The starting design was an antibody Fv modelled against a DUF1330 domain-containing protein from Ignavibacteria, with loops from both chains spread over a site made of helices, strands and loops. All structures were computed rather than measured, and every effect reported here rests on how a structure prediction model rated the interface.

Target sequence: MYKALFFLHKTNEENFEEHFKQFTLKYIGEVIGEKIIAGKVESNLLLEQKYNLFCEVSVENKDEWDKLMNSPAGKKLNEDLSDFHQFITVIFINYDEKL

Starting design: VH: EVQLVESGGGLVQPGGSLRLSCAASGFNVDDYLIHWVRQAPGKGLEWVASILRRMVMIYYADSVKGRFTISADTSKNTAYLQMNSLRAEDTAVYYCARQVVFTIDLNTYWGQGTLVTVSS VL: DIQMTQSPSSLSASVGDRVTITCRASQSIYNLVAWYQQKPGKAPKLLIYSASTLDSGVPSRFSGSRSGTDFTLTISSLQPEDFATYYCQQAGIRQWTFGQGTKVEIK

This is the structural model for those sequences.
Amino acid sequence: MYKALFFLHKTNEENFEEHFKQFTLKYIGEVIGEKIIAGKVESNLLLEQKYNLFCEVSVENKDEWDKLMNSPAGKKLNEDLSDFHQFITVIFINYDEKL
Amino acid sequence: EVQLVESGGGLVQPGGSLRLSCAASGFNVDDYLIHWVRQAPGKGLEWVASILRRMVMIYYADSVKGRFTISADTSKNTAYLQMNSLRAEDTAVYYCARQVVFTIDLNTYWGQGTLVTVSS
Amino acid sequence: DIQMTQSPSSLSASVGDRVTITCRASQSIYNLVAWYQQKPGKAPKLLIYSASTLDSGVPSRFSGSRSGTDFTLTISSLQPEDFATYYCQQAGIRQWTFGQGTKVEIK
Repeated sequence: MYKALFFLHKTNEENFEEHFKQFTLKYIGEVIGEKIIAGKVESNLLLEQKYNLFCEVSVENKDEWDKLMNSPAGKKLNEDLSDFHQFITVIFINYDEKL
Repeated sequence: EVQLVESGGGLVQPGGSLRLSCAASGFNVDDYLIHWVRQAPGKGLEWVASILRRMVMIYYADSVKGRFTISADTSKNTAYLQMNSLRAEDTAVYYCARQVVFTIDLNTYWGQGTLVTVSS
Repeated sequence: DIQMTQSPSSLSASVGDRVTITCRASQSIYNLVAWYQQKPGKAPKLLIYSASTLDSGVPSRFSGSRSGTDFTLTISSLQPEDFATYYCQQAGIRQWTFGQGTKVEIK
């Protein structure tokens, strides 16, 4: 199992939360063929919370992620993310690696 | 420590080819946006190409599309710029740079550059 | 494509002067602007990113600001080591765009 985690930052720049909810989530969902549900990030126990919204996608493995991101849907998501990279954190988790 | 070391520059005739290497250490090349930027003698900085392999993001300047190919080799932790059909106007110092993207703390590191001279 | 129009193309100043360099983006790029210093024969050195954040080790006499699509690099009291060429940059993922540069010369 391979995961991509998307965190939208807290920011004073207008329209990013609404854009993420209206467009970015839709594009993420089109990549994996599923409707994506976002959650509000409620707390970070140790430090000032820098994140506002969160969503995740899971795919079978890293090769499947690479395939999906090469698709037309993946290219469309990348066009959207490219405009906002300073406001989004992306984290990858590979559950297929032995610990 | 973060390091970027460019290599592969040299003298080449018009129409020729070169492959530049950007050897990375202290980080995984797949997880950062790697750029090639060139500077012709006495001129400003010109962005050439970029790759973020983890996201399957690859972009080129219009001036090099179809002639140059950017890539990364995970096993060698190295990015490459394959330059084909070289022209005199491609003569420049070529830098690679690492941009941190998709996180809170953004920064950029530059290599020292490698000289490419396209001359008959 | 996003253009970065930088001015002036050159300026002459004395040690201790306040120097201001401006850059205008052709469209909204939020705070995604960096400023670089370059000396002859050297790679560009990052001074400021995200419009106003100083890179580690950069002297506090350097500052950056933003008003809409207008960006400013300020050197509050010019030092002998600050005579160089300065570039603004739009630091997007799809492309990087540089201003044409400002050469700061000793008067």

Binder residues carry the prefix H: (heavy) or L: (light) and are numbered sequentially along each chain; target residues have no prefix.

In CDR-H3, H:F102 lay against L81, H85 and V90, while H:V101 touched H85, H:L106 touched Q86, and H:I104 reached H9, K50 and Y51. CDR-H2 covered M69, N78 and F92, and brought H:R53 and H:R54 near the similarly charged K62. In the light chain, L:Y30 rested on E13, F16, F84 and F87, and L:L32 on H85 and Q86. Salt bridges joined L:R66 to E13 and L:R94 to D83.

## Variant 1: H:F102L/L:Y30R

The pair H:F102L/L:Y30R gave a large predicted loss against the starting design. No reliable pose emerged, so the new contacts could not be read. Leucine removed the ring facing L81, H85 and V90, and arginine introduced a charge where tyrosine had met a cluster of target phenylalanines. Either edit could have been responsible.

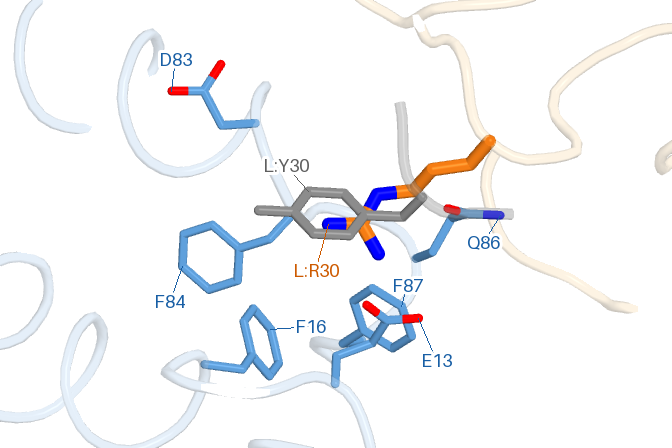
L:Y30R near E13, F16, F84 and F87, with the old side chain in gray, the new one in orange and target residues in blue. In every panel, a dashed line is a polar contact in that particular model; the text follows the consensus of the predictions, so the two can differ.

## Variant 2: H:F102N

On its own, H:F102N ranked far lower than the starting design, and the binder could not be placed with confidence. Asparagine is small and polar, and was probably a poor substitute for a phenyl ring against the nonpolar side chains of L81 and V90.

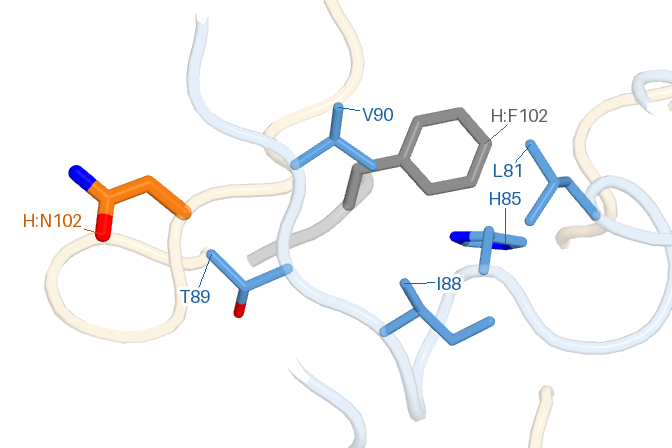
H:F102N laid onto the earlier design's pose, beside L81, H85, I88 and V90.

## Variant 3: H:I104P

H:I104P produced a predicted gain and became the running best. Proline kept the contact with H9 but gave up K50 and Y51. H:F102 exchanged its backbone hydrogen bond with V90 for one with H85 and reached I88, and H:R53 formed a salt bridge with D66. L:Y30 left F87, and L:L32 left H85. Proline restricts the backbone and may have favored a better seating of the loop.

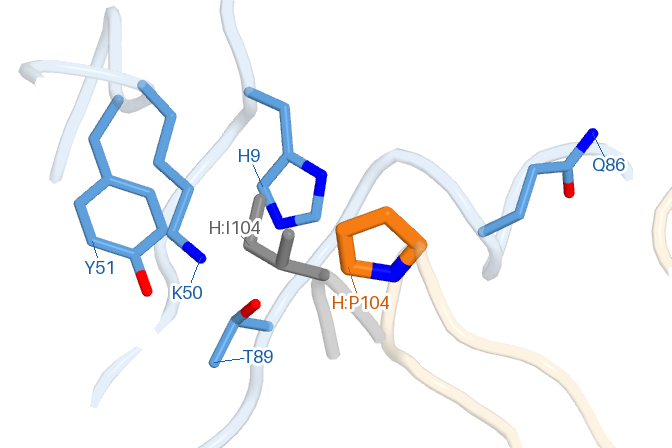
H:I104P with H9, K50 and Y51.

## Variant 4: H:V101Y

Added to the new running best, H:V101Y was computed to be strongly unfavorable. Valine had rested on H85, whereas the tyrosine variant had no dependable pose. The much larger side chain may have been hard to accommodate among the surrounding binder residues.

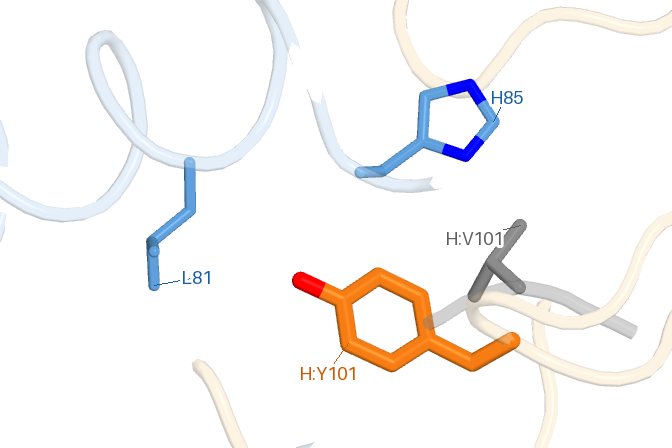
H:V101Y beside L81 and H85.

## Variant 5: H:F102M

With H:F102M, the design was predicted to bind far worse, and its placement became uncertain. Phenylalanine had contacted L81, H85, I88 and V90. Because methionine is also nonpolar, the result suggested that this patch depended on the shape and rigidity of the ring as well as on hydrophobicity.

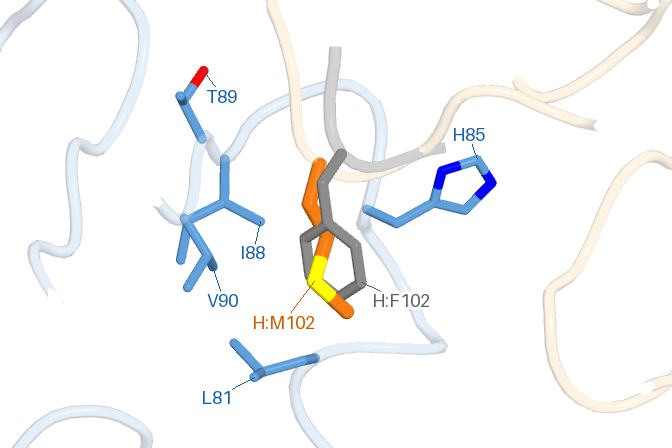
H:F102M among L81, H85, I88 and V90.

## Variant 6: H:V101Y/L:R94K

H:V101Y/L:R94K ranked far lower than the running best and yielded no trustworthy pose. L:R94 had made salt bridges with E79 and D83 and a hydrogen bond with S82. Lysine keeps the charge with less capacity for hydrogen bonding, but its effect could not be judged, since H:V101Y alone had already caused a large loss.

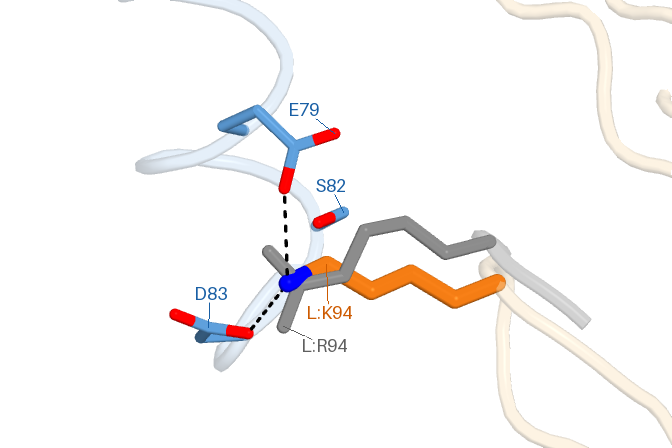
L:R94K with E79, S82 and D83.

## Variant 7: H:D30F/H:T103G

The ranking was essentially unchanged by H:D30F/H:T103G, and the pair was not kept. Neither residue at H:30 engaged the target steadily. H:T103 had only grazed it, while glycine made main-chain hydrogen bonds with H85 and I88. A backbone bond to H85 also passed from H:F102 to H:V101. Lost packing, of H:V101 on H85 and H:P104 on H9, may have offset the new bonds.

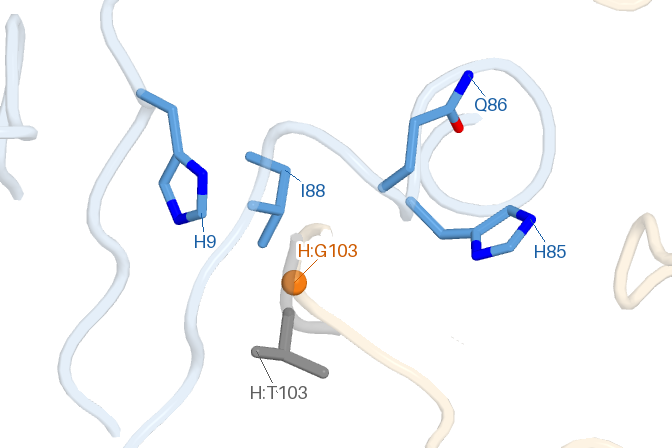
H:T103G near H9, H85, Q86 and I88.

## Variant 8: H:F102W/H:T103A

A large predicted loss followed from H:F102W/H:T103A. Tryptophan retained the packing partners of phenylalanine and added T89, but lacked the backbone bond to H85. Alanine bonded to the main chain of I88, L:Y30 regained F87, and H:P104 left H9. The bulkier indole may have fitted poorly despite its wider reach, although the two edits were not separated.

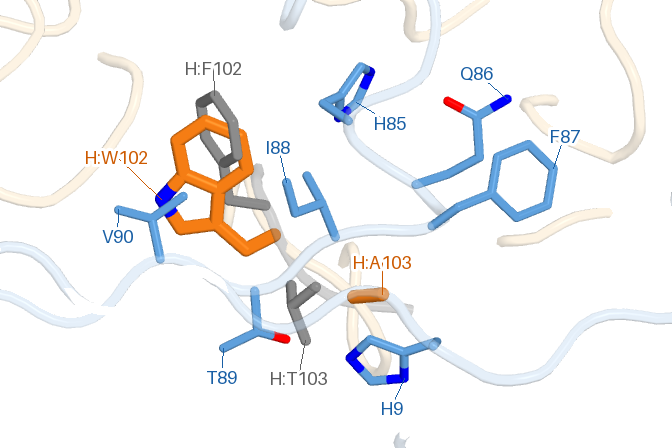
H:F102W/H:T103A with H85, I88, T89 and V90.

## Variant 9: H:M55L

H:M55L was computed to be highly unfavorable. Like methionine, leucine lay against F92 and made a backbone hydrogen bond with N78, so the local contacts did not explain the result. Farther away, H:F102 lost its bond to H85, H:L106 its packing on H85, and L:R94 its salt bridge with E79. The branched side chain may have shifted the binder as a whole.

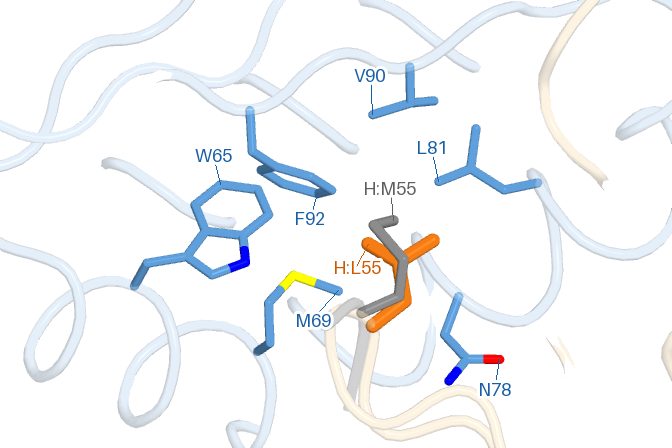
H:M55L among W65, M69, N78 and F92.

## Variant 10: L:D55E

L:D55E made no appreciable difference to the prediction and was not carried forward. Neither aspartate nor the longer glutamate had a lasting target contact at this CDR-L2 position, and the charge was conserved.

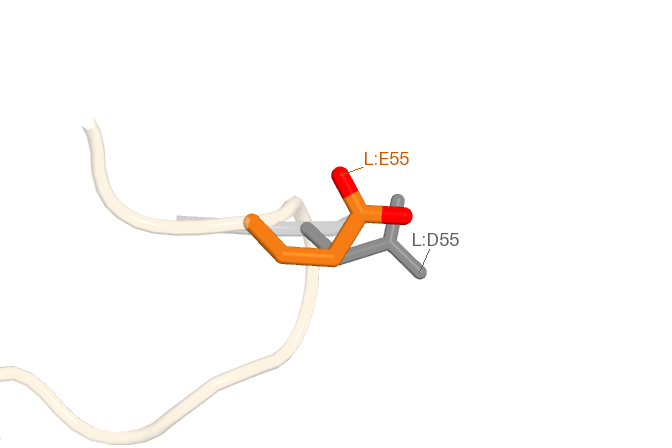
L:D55E, with no target residue near enough to be drawn.

## Variant 11: H:P104M/L:N31D

H:P104M/L:N31D ranked about level with the running best, which was retained. Methionine recovered K50 and Y51, H:F102 returned its backbone bond from H85 to V90 and left I88, and the H:R53 salt bridge disappeared. Position L:31 only brushed Q86 either way. The contacts thus resembled those of the starting design without a fall in rank, so the rearrangement in variant 3 did not fully explain that gain.

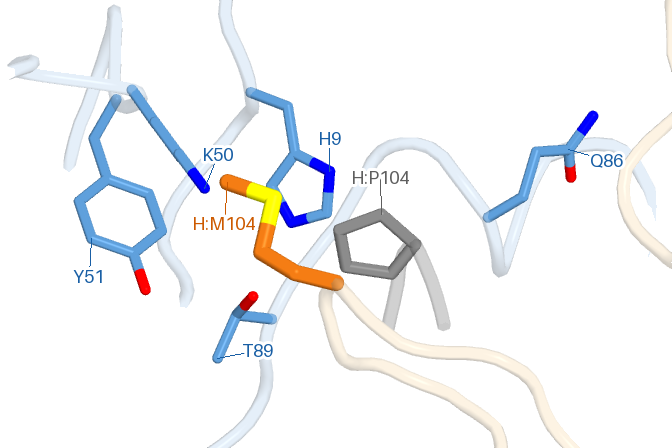
H:P104M with H9, K50 and Y51.

## Variant 12: H:V56S/L:L32I

The design carrying H:V56S/L:L32I was predicted to bind much worse and had no well-defined pose. H:V56 had lain against M69 and N70, and L:L32 against Q86. Serine may have removed useful nonpolar surface, or isoleucine, which branches closer to the backbone, may have crowded its neighbors.

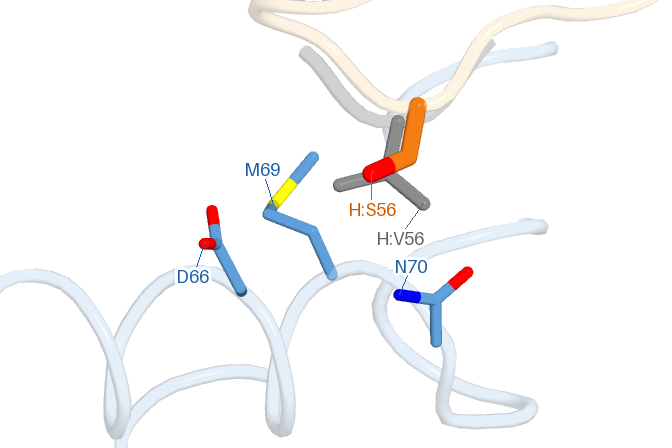
H:V56S beside D66, M69 and N70.

## Variant 13: H:M55T/L:R94E

H:M55T/L:R94E brought a large predicted loss, leaving the complex too uncertain to interpret. Threonine shortened the side chain facing F92, and glutamate put a negative charge where arginine had paired with E79 and D83. Poorer packing and charge repulsion were both plausible causes.

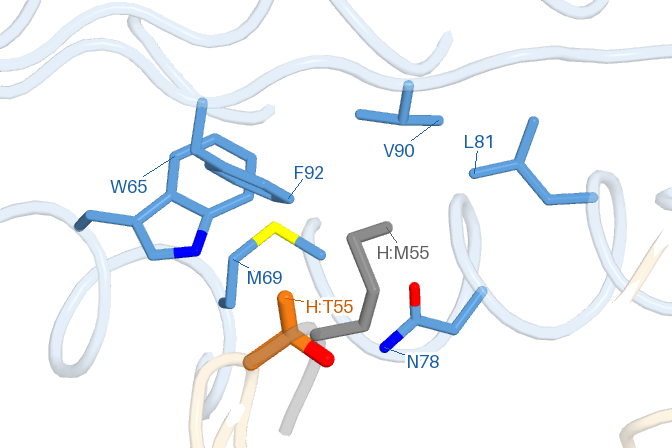
H:M55T superposed on the earlier design's pose, near W65, M69, N78 and F92.

## Variant 14: H:I58K/L:L32G

H:I58K/L:L32G ranked higher, and both edits joined H:I104P in the running best. Position H:58 had no stable target contact before or after, and glycine at L:32 gave up most of the contact with Q86. However, H:T103 gained a main-chain hydrogen bond with H85, and L:Y30 regained F87. Removing the leucine may have let neighboring loops settle against the target, though an indirect effect of the lysine could not be excluded.

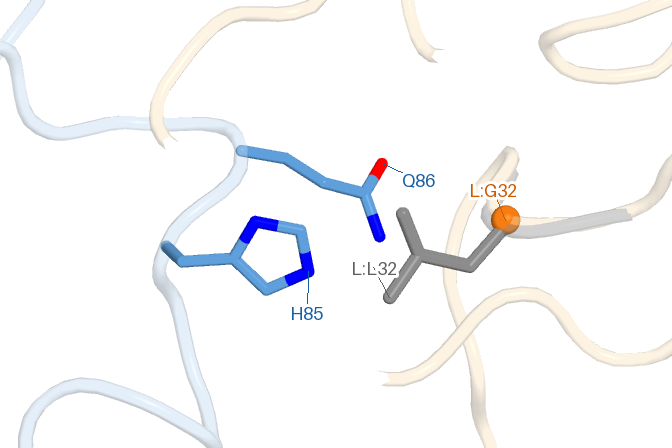
L:L32G beside H85 and Q86.

## Variant 15: H:V101Y/H:T103G

H:V101Y/H:T103G was computed to be favorable and became the running best. Tyrosine kept the packing on H85 and added a backbone hydrogen bond to it, while glycine bonded to the main chain of I88 as well as H85. L:A91 and L:G92 gained backbone bonds to H85, and L:Y30 reached Q86. In exchange, H:F102 lost its bond to H85, H:P104 left H9, and L:I93 left S82.

The same tyrosine had accompanied large losses in variants 4 and 6, and the glycine had been part of a neutral pair in variant 7. Glycine at H:103, at L:32 or at both may have supplied the room or flexibility that the ring needed.

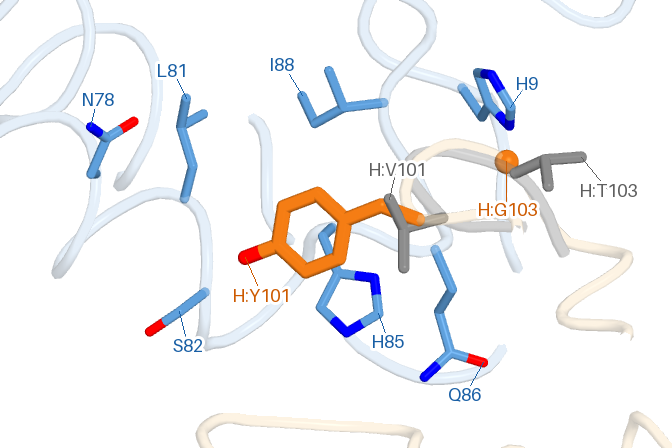
H:V101Y/H:T103G with L81, S82, H85 and I88.

## Variant 16: H:R54V

H:R54V was computed to be neutral and was not adopted. Valine preserved the backbone bond with W65 and the packing on F92. It removed both a hydrogen bond to Y2 and a positive charge near K62, changes that may have cancelled.

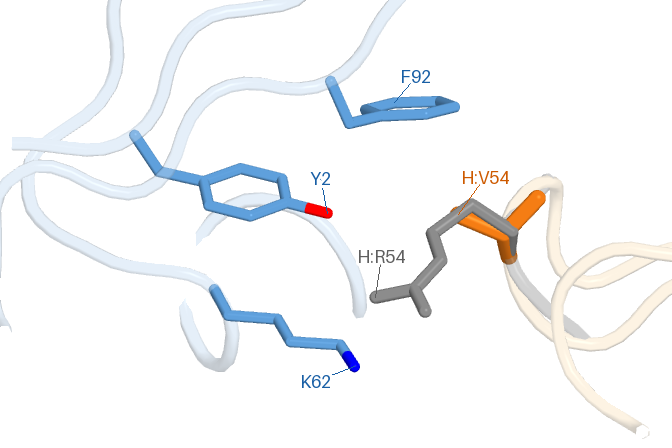
H:R54V with Y2, K62 and F92.

## Variant 17: H:Y59H/L:I93Y

Neither a predicted gain nor a loss came from H:Y59H/L:I93Y, and the running best stood. H:Y59 had only skimmed N78 and E79, and histidine made no persistent contact. Tyrosine at L:93 lay against D83 as isoleucine had, and L:R94 picked up packing on S82. Little of importance appeared to have changed.

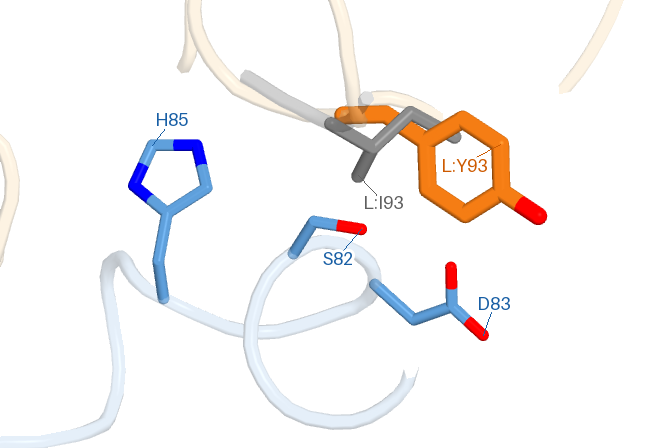
L:I93Y near S82, D83 and H85.

## Variant 18: H:G103H/L:A91G

H:G103H/L:A91G ranked far lower than the running best and was not kept. Histidine lost the main-chain bonds with H85 and I88, and glycine at L:91 lost the bond to H85. The H:Y101 bond and H:L106 packing at H85 went too, as did a hydrogen bond from L:Y30 to E14. New contacts of L:I93 and L:R94 with S82 evidently did not compensate. Either edit could have disrupted the backbone network around H85.

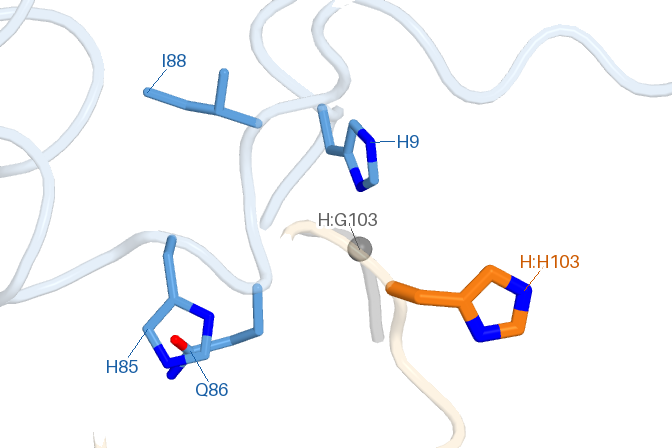
H:G103H near H9, H85, Q86 and I88.

## The final design

The best design overall was variant 15, which carried H:I58K/H:V101Y/H:T103G/H:I104P/L:L32G. It ranked far higher than the starting design, and its interface was predicted with confidence.

Final design: VH: EVQLVESGGGLVQPGGSLRLSCAASGFNVDDYLIHWVRQAPGKGLEWVASILRRMVMKYYADSVKGRFTISADTSKNTAYLQMNSLRAEDTAVYYCARQVYFGPDLNTYWGQGTLVTVSS VL: DIQMTQSPSSLSASVGDRVTITCRASQSIYNGVAWYQQKPGKAPKLLIYSASTLDSGVPSRFSGSRSGTDFTLTISSLQPEDFATYYCQQAGIRQWTFGQGTKVEIK

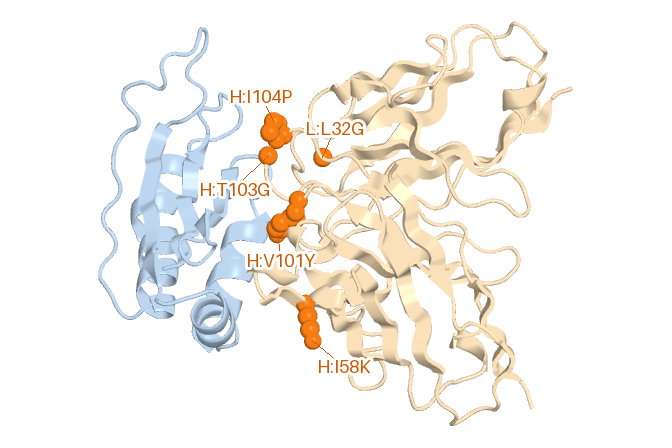
The whole final complex, with the target in pale blue, the binder in pale orange and the side chains that differ from the start as orange spheres.

## What the predictions favored

The modelled interface centered on the target segment from L81 to V90. The predictions favored phenylalanine at H:102, against L81, H85, I88 and V90. Asparagine and methionine there each caused large losses, as did pairs containing leucine or tryptophan. Around this anchor, the preferred design had proline at H:104 and glycines at H:103 and L:32, with H:Y101, H:G103, L:A91 and L:G92 making backbone hydrogen bonds to H85. Tyrosine at H:101 was favorable only in the design that carried both glycines.

On the flanks, methionine was preferred to leucine at H:55, beside F92. The best design also retained a small nonpolar residue at H:56 against M69, an aromatic ring at L:30 against F16 and F87, and arginines at L:94 and L:66 opposite D83 and E13. Support for these was weaker, because H:56, L:30 and L:94 were edited only in pairs and L:66 was never changed. Positions H:30, H:54, H:59, L:31, L:55 and L:93 appeared to tolerate the edits tried.

The predictions argued most directly against replacing H:F102 or H:M55, even with similar side chains, and against enlarging H:101 while its surroundings stayed unchanged. More tentatively, they disfavored bulk at H:103, a positive charge at L:30, and a negative charge facing E79 and D83.